Binding a nickel superoxide dismutase maturation protease with a nanobody

The surface this nanobody covers is a patchwork of exposed strands, loops and a short helix on a nickel-type superoxide dismutase maturation protease from the Terrabacteria group, possibly one domain of the protein. All structures and outcomes here are computed, so a prediction rather than an assay settles each comparison.

Target sequence: MRAEVDGHSMVPALQAGDRVVVVRGLAPRAGDVVAVPDPRRPSRLLVKRVRSVGADAGLELAGDNAQASTDSRAFGAVASSEVVGRVVWRYWPPHRRGPLARSSALVVR

Starting nanobody: QVQLVESGGGLVQPGGSLRLSCAASGFTFSDAIMGWYRQAPGKQRELVARFNYLGFASYADSVKGRFTISGDNAKNTVYLQMNSLKPEDTAVYYCNALVPREDGSLSADEYWGQGTQVTVSS

This is the structural model for those sequences.
């Protein structure tokens, strides 16, 4: 699935206007970026990073840009059954083509 | 044209079982997040179970251990196996599909079936 990013919650890993590949068939893990229905408006998909995976497979989601993100701090954990797919690759713009950067806030020590 | 057609509802005694089916057409079934909702008289529609393309399932607390959602990609059908039925499970059950759009937007189309009545009464 191809999609265009339309918000700022994942800056710097994703910028508005970035075109990405969303892959199905891969289970979400901590550090992955996922697309999920907005719990408040299911026709809208949110793109967020999995901060942690609970014992019940519940996902704690956060935007990389906390100031611009509504995420699990507001709506709680999201079930793995809600995952549309994993965001794995940016294919546009050409000068930023490649895999998504790991979050420096979540994965850098 | 998207269609969701529920079947398998009916009248059953407490402790009994029913299996609901939802036949889907008009979209790629494996791309969707499928779900079952229910609405009892005078109450808001509530999520009962959800199922995605990886086979992950989630359930409302009131039905955990009694209900099982599953899918058959070859038949484009989602099922709800309902065991140990209680009078509180009496409701109209609706099939739901969230189908991600392929137009490059971060959006999904939401579809609903017509509903099937489940009545649990002694």
């Amino acid at each position: 699935m191809r999609a265009e990013v339309d918000g700022h919650s994942m800056v710097p890993a994703l910028q508005a206007g970035d075109r990405v590949v969303v892959v199905r068939g891969l289970a979400p893990r901590a550090g992955d970026v996922v697309a999920v229905p907005d719990p408040r408006r299911p026709s809208r998909l949110l793109v967020k990073r999995v901060r942690s995976v609970g014992a019940d497979a519940g996902l704690e989601l956060a935007g990389d840009n906390a100031q611009a993100s509504t995420d699990s701090r507001a709506f709680g954990a999201v079930a793995s059954s809600e995952v549309v797919g994993r965001v794995v690759w940016r294919y546009w713009p050409p000068h930023r083509r490649g895999p998504l950067a790991r979050s420096s806030a979540l994965v850098v020590r | 044209q998207v269609q969701l057609v529920e079947s398998g509802g009916g009248l059953v005694q407490p402790g009994g079982s029913l299996r609901l089916s939802c036949a889907a057409s008009g979209f790629t079934f494996s791309d969707a997040i499928m779900g079952w909702y229910r609405q009892a008289p005078g109450k808001q529609r509530e999520l009962v179970a959800r199922f995605n393309y990886l086979g992950f399932a989630s359930y409302a607390d009131s039905v955990k251990g009694r209900f099982t959602i599953s899918g058959d990609n070859a038949k484009n059908t989602v099922y709800l196996q309902m065991n140990s039925l209680k009078p509180e499970d009496t409701a109209v059950y609706y099939c739901n599909a969230l189908v991600p759009r392929e137009d490059g937007s971060l959006s999904a189309d939401e579809y609903w079936g017509q509903g099937t009545q489940v009545t649990v009464s002694s």

Numbering runs sequentially along each chain, not by an antibody scheme. At the start, the binder's CDR1 meets target R24 through D31, while CDR2 covers the target's R24 to P28 loop and S80 to E82 helix. CDR3 lies along the strands bearing target A3, L45 and V47 and reaches the loop at P42. Every mutation is in the binder, and each mutant is compared with the reference, the best design so far.

1. If you try L54W+S105T, what would you expect for binding? A predicted improvement. In CDR2, L54 rests on target G25, whereas the broader tryptophan also covers target R24. In CDR3, T105 brushes target M1 as well as A3, and binder P100 gains contact with M1. An aromatic ring suits an arginine's long side chain, which may explain the gain, but neither mutation is tested alone. This mutant becomes the reference.

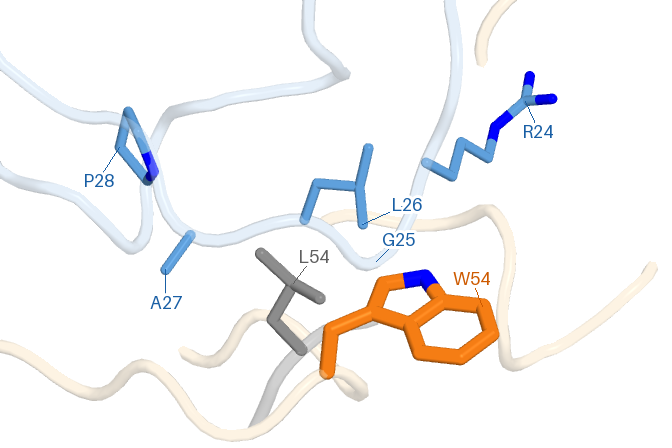
L54W beside target R24 to P28, with the old side chain gray, the new one orange and target residues blue. Throughout, dashed lines are the polar contacts of just the one model drawn; some don't hold up in repeat predictions, and the text doesn't count them.

2. Is F51T+S58N predicted to bind less well than the reference? Yes, less well. In CDR2, position 51 only grazes target S81 with either side chain. N58 keeps the serine's hydrogen bond to S81 and adds contact with target A79, while binder W54 reaches target V83. These added contacts do not explain the decline, and the reference stays.

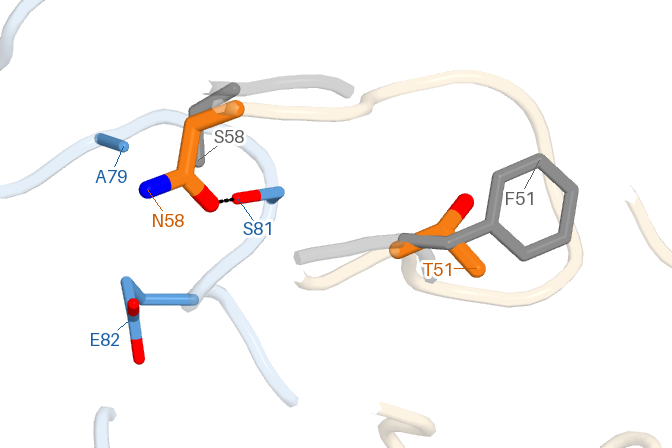
S58N and F51T with target A79, S81 and E82.

3. What does S107T do to the modelled strength of the complex? Nothing notable. Serine and threonine at this CDR3 position both skim target S43 and L45, so the extra methyl group seems to find little to do. Binder P100 loses contact with target M1 at no evident cost. The mutation is not kept.

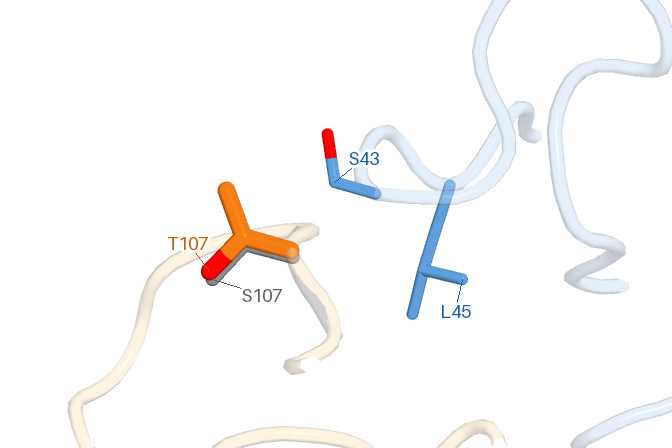
S107T beside target S43 and L45.

4. Would G104S make predicted binding worse or better? Far worse. In CDR3, G104 forms a backbone hydrogen bond with the backbone of target E4, and with serine there the binder can no longer be placed reliably. Glycine fits tight spaces and adopts backbone angles that other residues resist, so even a small side chain may disrupt this pairing. Glycine stays.

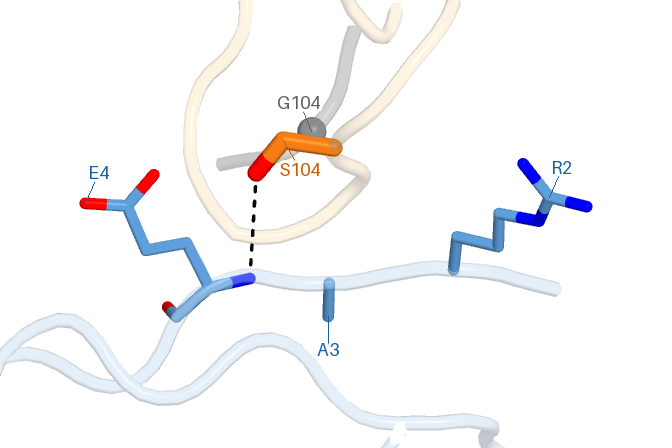
G104S next to target R2, A3 and E4.

5. What outcome would you anticipate for F51T+W54L+E102W? Essentially no change in predicted binding. In CDR3, E102 gives up a salt bridge with target R24, and the tryptophan lies against target M1, V22 and V84. L54 touches target G25 and L26 but not R24, and position 51 remains marginal. Binder Y53 picks up target R24 and V84, while binder D31 and P100 lose packing on R24 and M1, respectively. New hydrophobic contact plausibly offsets the losses. The reference is unchanged.

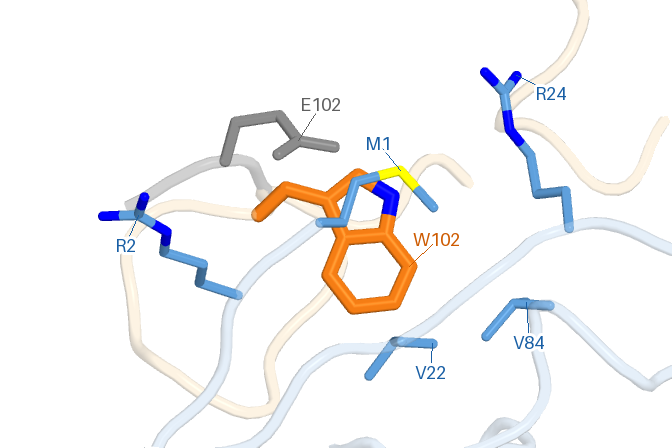
E102W among target M1, R2, V22, R24 and V84.

6. Does D31W+F51N+L106V bind less well than the reference in the model? Yes, much less well, and no dependable pose emerges. In the reference, D31 forms a salt bridge with target R24, and F51 hardly meets the target. L106 sits against target A3, L45 and V47, with a backbone hydrogen bond to L45. Valine may be too short for that hydrophobic patch, though the other mutations could also be responsible. None is kept.

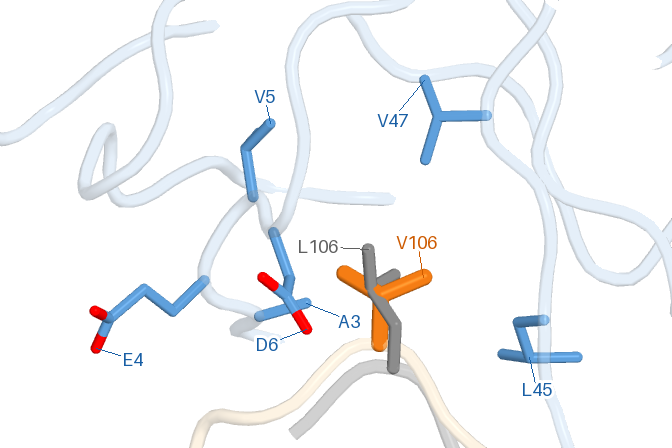
L106V with target A3 to D6, L45 and V47.

7. How does I33V+F56N+G104D affect the computed strength of the complex? It weakens it greatly, leaving the pose uncertain. The mutant shortens I33, which touches target P37 and E82, and removes the F56 ring that spans target A27, P28, S80 and S81. It also replaces the glycine paired with target E4. Given G104S, that change might suffice, so little is learned about the other two. The reference stands.

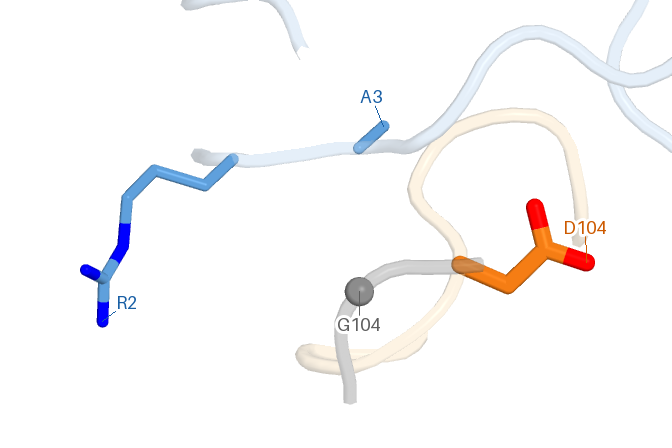
G104D, laid onto the reference pose, near target R2 and A3.

8. Hypothetically, would E110L make the modelled binding worse or better? Better. Glutamate at this CDR3 position makes only a glancing contact with target P42, while leucine settles against it. A proline ring offers a nonpolar surface and no partner for a charge, which probably explains why leucine suits it. This mutant is the new reference.

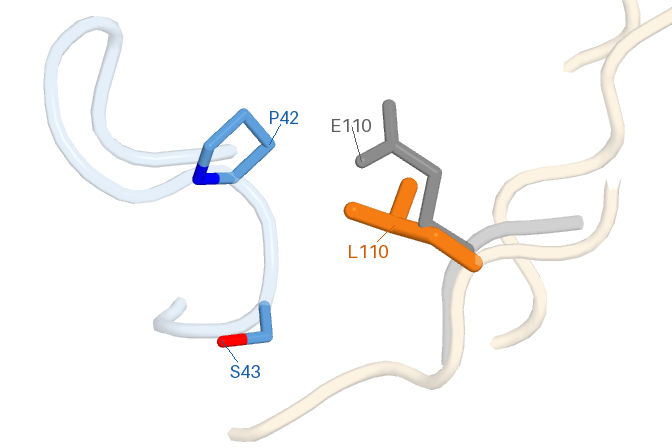
E110L beside target P42 and S43.

9. If you try N52S+G104E, what would you expect? A steep decline in predicted binding, with no trustworthy pose. In the reference, CDR2 residue N52 hydrogen bonds to the backbone of target S80 and lies against S81, and serine may lack the reach. Its effect cannot be separated from another loss of the glycine opposite target E4. Both mutations are dropped.

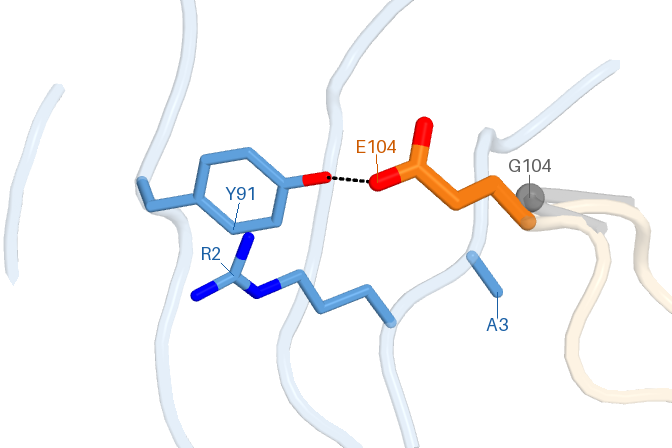
G104E with target R2, A3 and Y91.

10. Is S58D+R101K expected to bind less well than the reference? Yes, less well. D58 preserves the hydrogen bond to target S81, and binder R50 gains contact with that serine. In CDR3, R101 only brushes target M1, and lysine makes no consistent contact. As with S58N, keeping the bond does not prevent a decline, perhaps because this spot prefers a small side chain, but both mutants carry a second change. The reference holds.

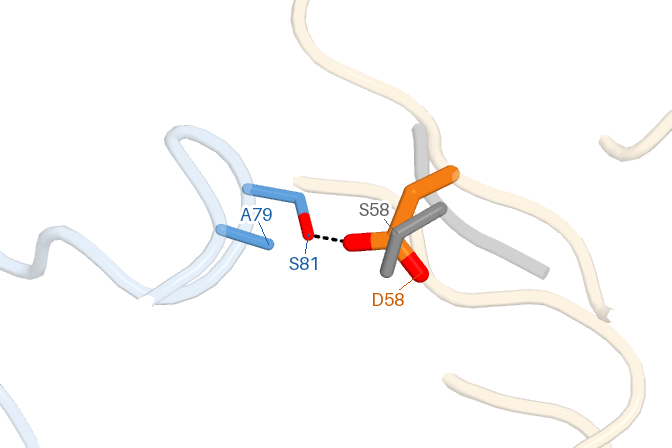
S58D near target A79 and S81.

11. What does Y53N do to the predicted strength of the complex? Nothing notable. Although Y53 of CDR2 touches target R24 and G25 in the starting design, it has no stable contact in the present reference, and neither does asparagine. The ring thus appears dispensable. Binder W54 gains contact with target V83, but the mutant is not adopted.

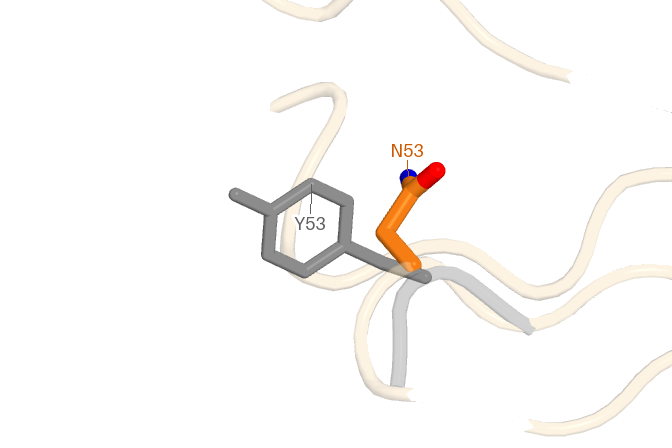
Y53N, with no target residue close enough to be drawn.

12. Would R50V+L110D be worse or better for predicted binding? Much worse, and the model finds no convincing placement. Valine cannot form the salt bridge that R50 of CDR2 makes with target E82, and aspartate puts a charge back where leucine covers target P42. Either could hurt, and their shares are unknown. The reference keeps both residues.

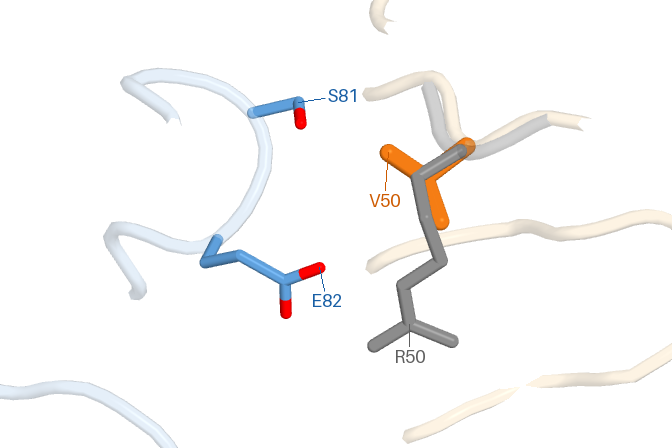
R50V, laid onto the reference pose, with target S81 and E82.

13. What would you anticipate from D31N+Y53N+S107T? An improvement in predicted binding. N31 still lies against target R24 but lacks the aspartate's salt bridge, while binder E102 keeps its own to that arginine. N53 stays clear of the target, and T107 skims target S43 and L45. Binder W54 gains target V83, and binder P100 loses target M1. Y53N and S107T each made little difference earlier, suggesting D31N or the combination matters, though the contacts offer no clear reason. All three enter the reference.

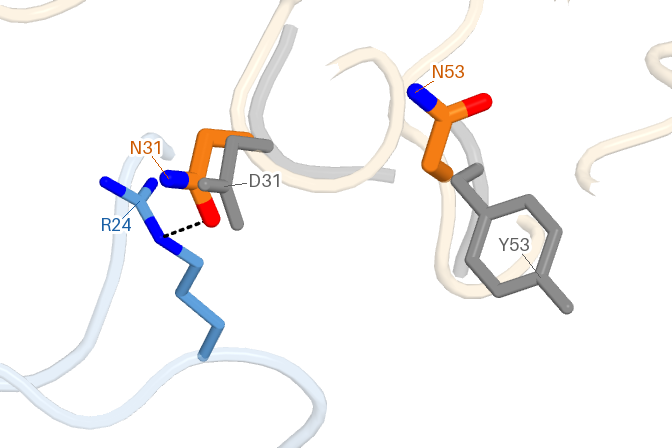
D31N and Y53N with target R24.

14. Does L106G+A108M bind less well than the reference in the model? Yes, far less well, with no reliable pose. Glycine removes the CDR3 side chain that covers target A3, L45 and V47. Methionine adds bulk where A108 pairs its backbone with that of target S43. Lost hydrophobic contact and crowding are both plausible causes, and neither mutation is retained.

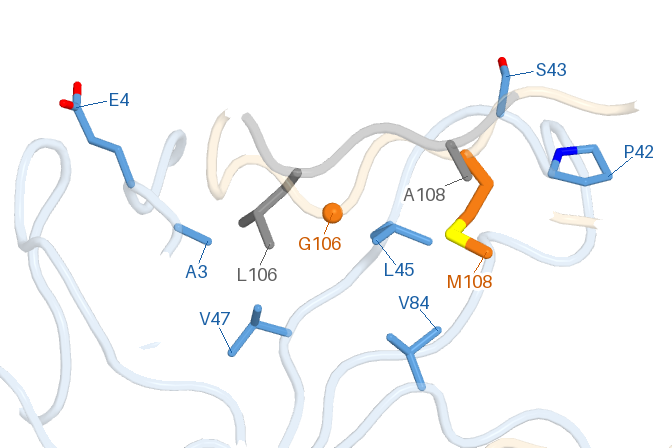
L106G and A108M, laid onto the reference pose, near target A3, S43, L45 and V47.

15. How does F51H+L98Q+L106N change the computed strength of the complex? It weakens it sharply, and the pose becomes doubtful. Polar amides replace CDR3 leucines on nonpolar surfaces: L98 on target P37 and P42, and L106 on target A3, L45 and V47. That mismatch is a likely cause, although F51, which scarcely touches the target, might matter to the nanobody's own fold. The reference stays.

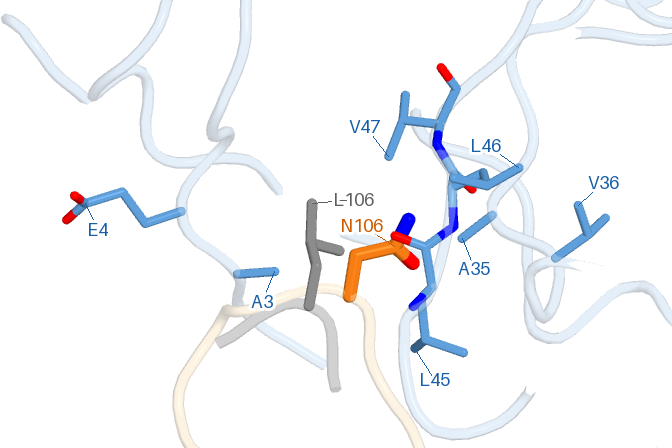
L106N, laid onto the reference pose, among target A3, L45 and V47.

16. Hypothetically, would W54F+S58E make predicted binding worse or better? Far worse, without a credible pose. W54 now spans target R24, G25, V83 and V84, and phenylalanine offers a smaller ring. Glutamate places a long, charged side chain where S58 bonds to target S81. Leucine at 54 is tolerated in other designs and every mutant at 58 declines, so suspicion leans toward S58E, without proof. Neither is carried forward.

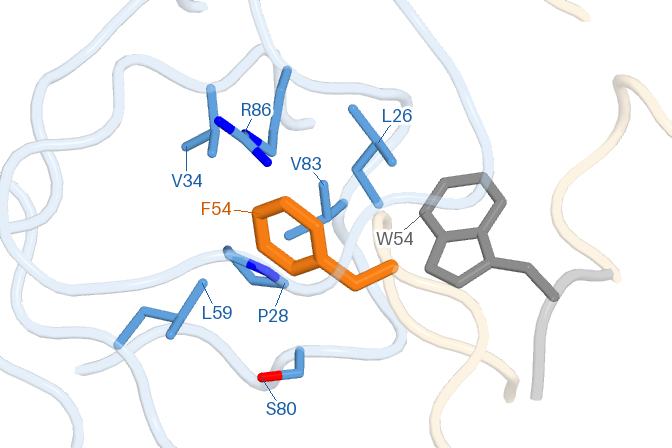
W54F, laid onto the reference pose, near target L26, P28, S80 and V83.

17. If you try L98V+P100W, what would you expect for binding? A large predicted decline. In CDR3, V98 keeps target P37 but loses P42. P100 touches target V84, and tryptophan extends this to M1, A3, V22 and L45. Binder A108 and L110 gain packing on target S43, but target R24 loses its contact with binder N31 and its salt bridge with binder E102. The bulky ring, or the loss of proline's rigidity, may shift the loop, though L98V could contribute. The mutant is set aside.

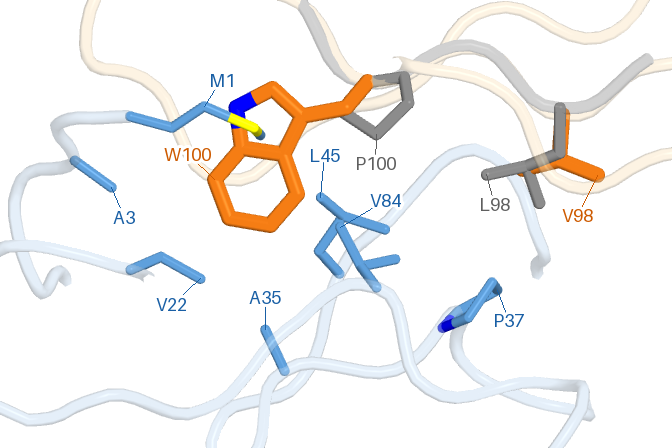
P100W and L98V with target M1, A3, V22, P37, L45 and V84.

The best design overall is mutant 13, which carries D31N+Y53N+L54W+S105T+S107T+E110L. It is predicted to bind far better than the starting nanobody, and its interface is modelled with confidence.

Final nanobody: QVQLVESGGGLVQPGGSLRLSCAASGFTFSNAIMGWYRQAPGKQRELVARFNNWGFASYADSVKGRFTISGDNAKNTVYLQMNSLKPEDTAVYYCNALVPREDGTLTADLYWGQGTQVTVSS

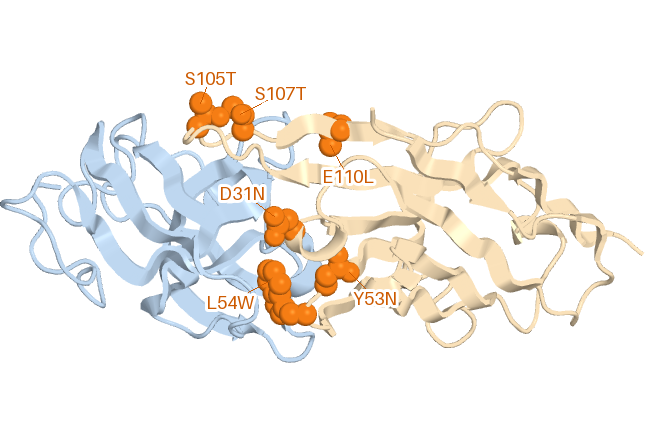
The final complex, with the target pale blue, the binder pale orange and side chains that differ from the start as orange spheres.

For this target, the predictions favor a CDR3 that pairs its backbone with target E4, L45 and S43 through binder G104, L106 and A108. Glycine at 104 and leucine at 110, against target P42, have the clearest support, since single mutations test both. The predictions also favor keeping leucines at binder 98 and 106 on their nonpolar patches and proline at 100, though that evidence comes from combined mutations.

With the same caveat, the favored CDR2 has broad aromatic side chains at 54 and 56, arginine at 50 opposite target E82, and small polar N52 and S58 bonding to the target's helix. Target R24 is met by binder N31, W54 and E102, and a salt bridge from position 31 appears unnecessary. Binder positions 53 and 107 tolerate the changes tried. The predictions argue against any side chain at 104, shorter or polar replacements for the interface leucines of CDR3, larger residues at 58, and added bulk that gains contacts at the expense of established ones.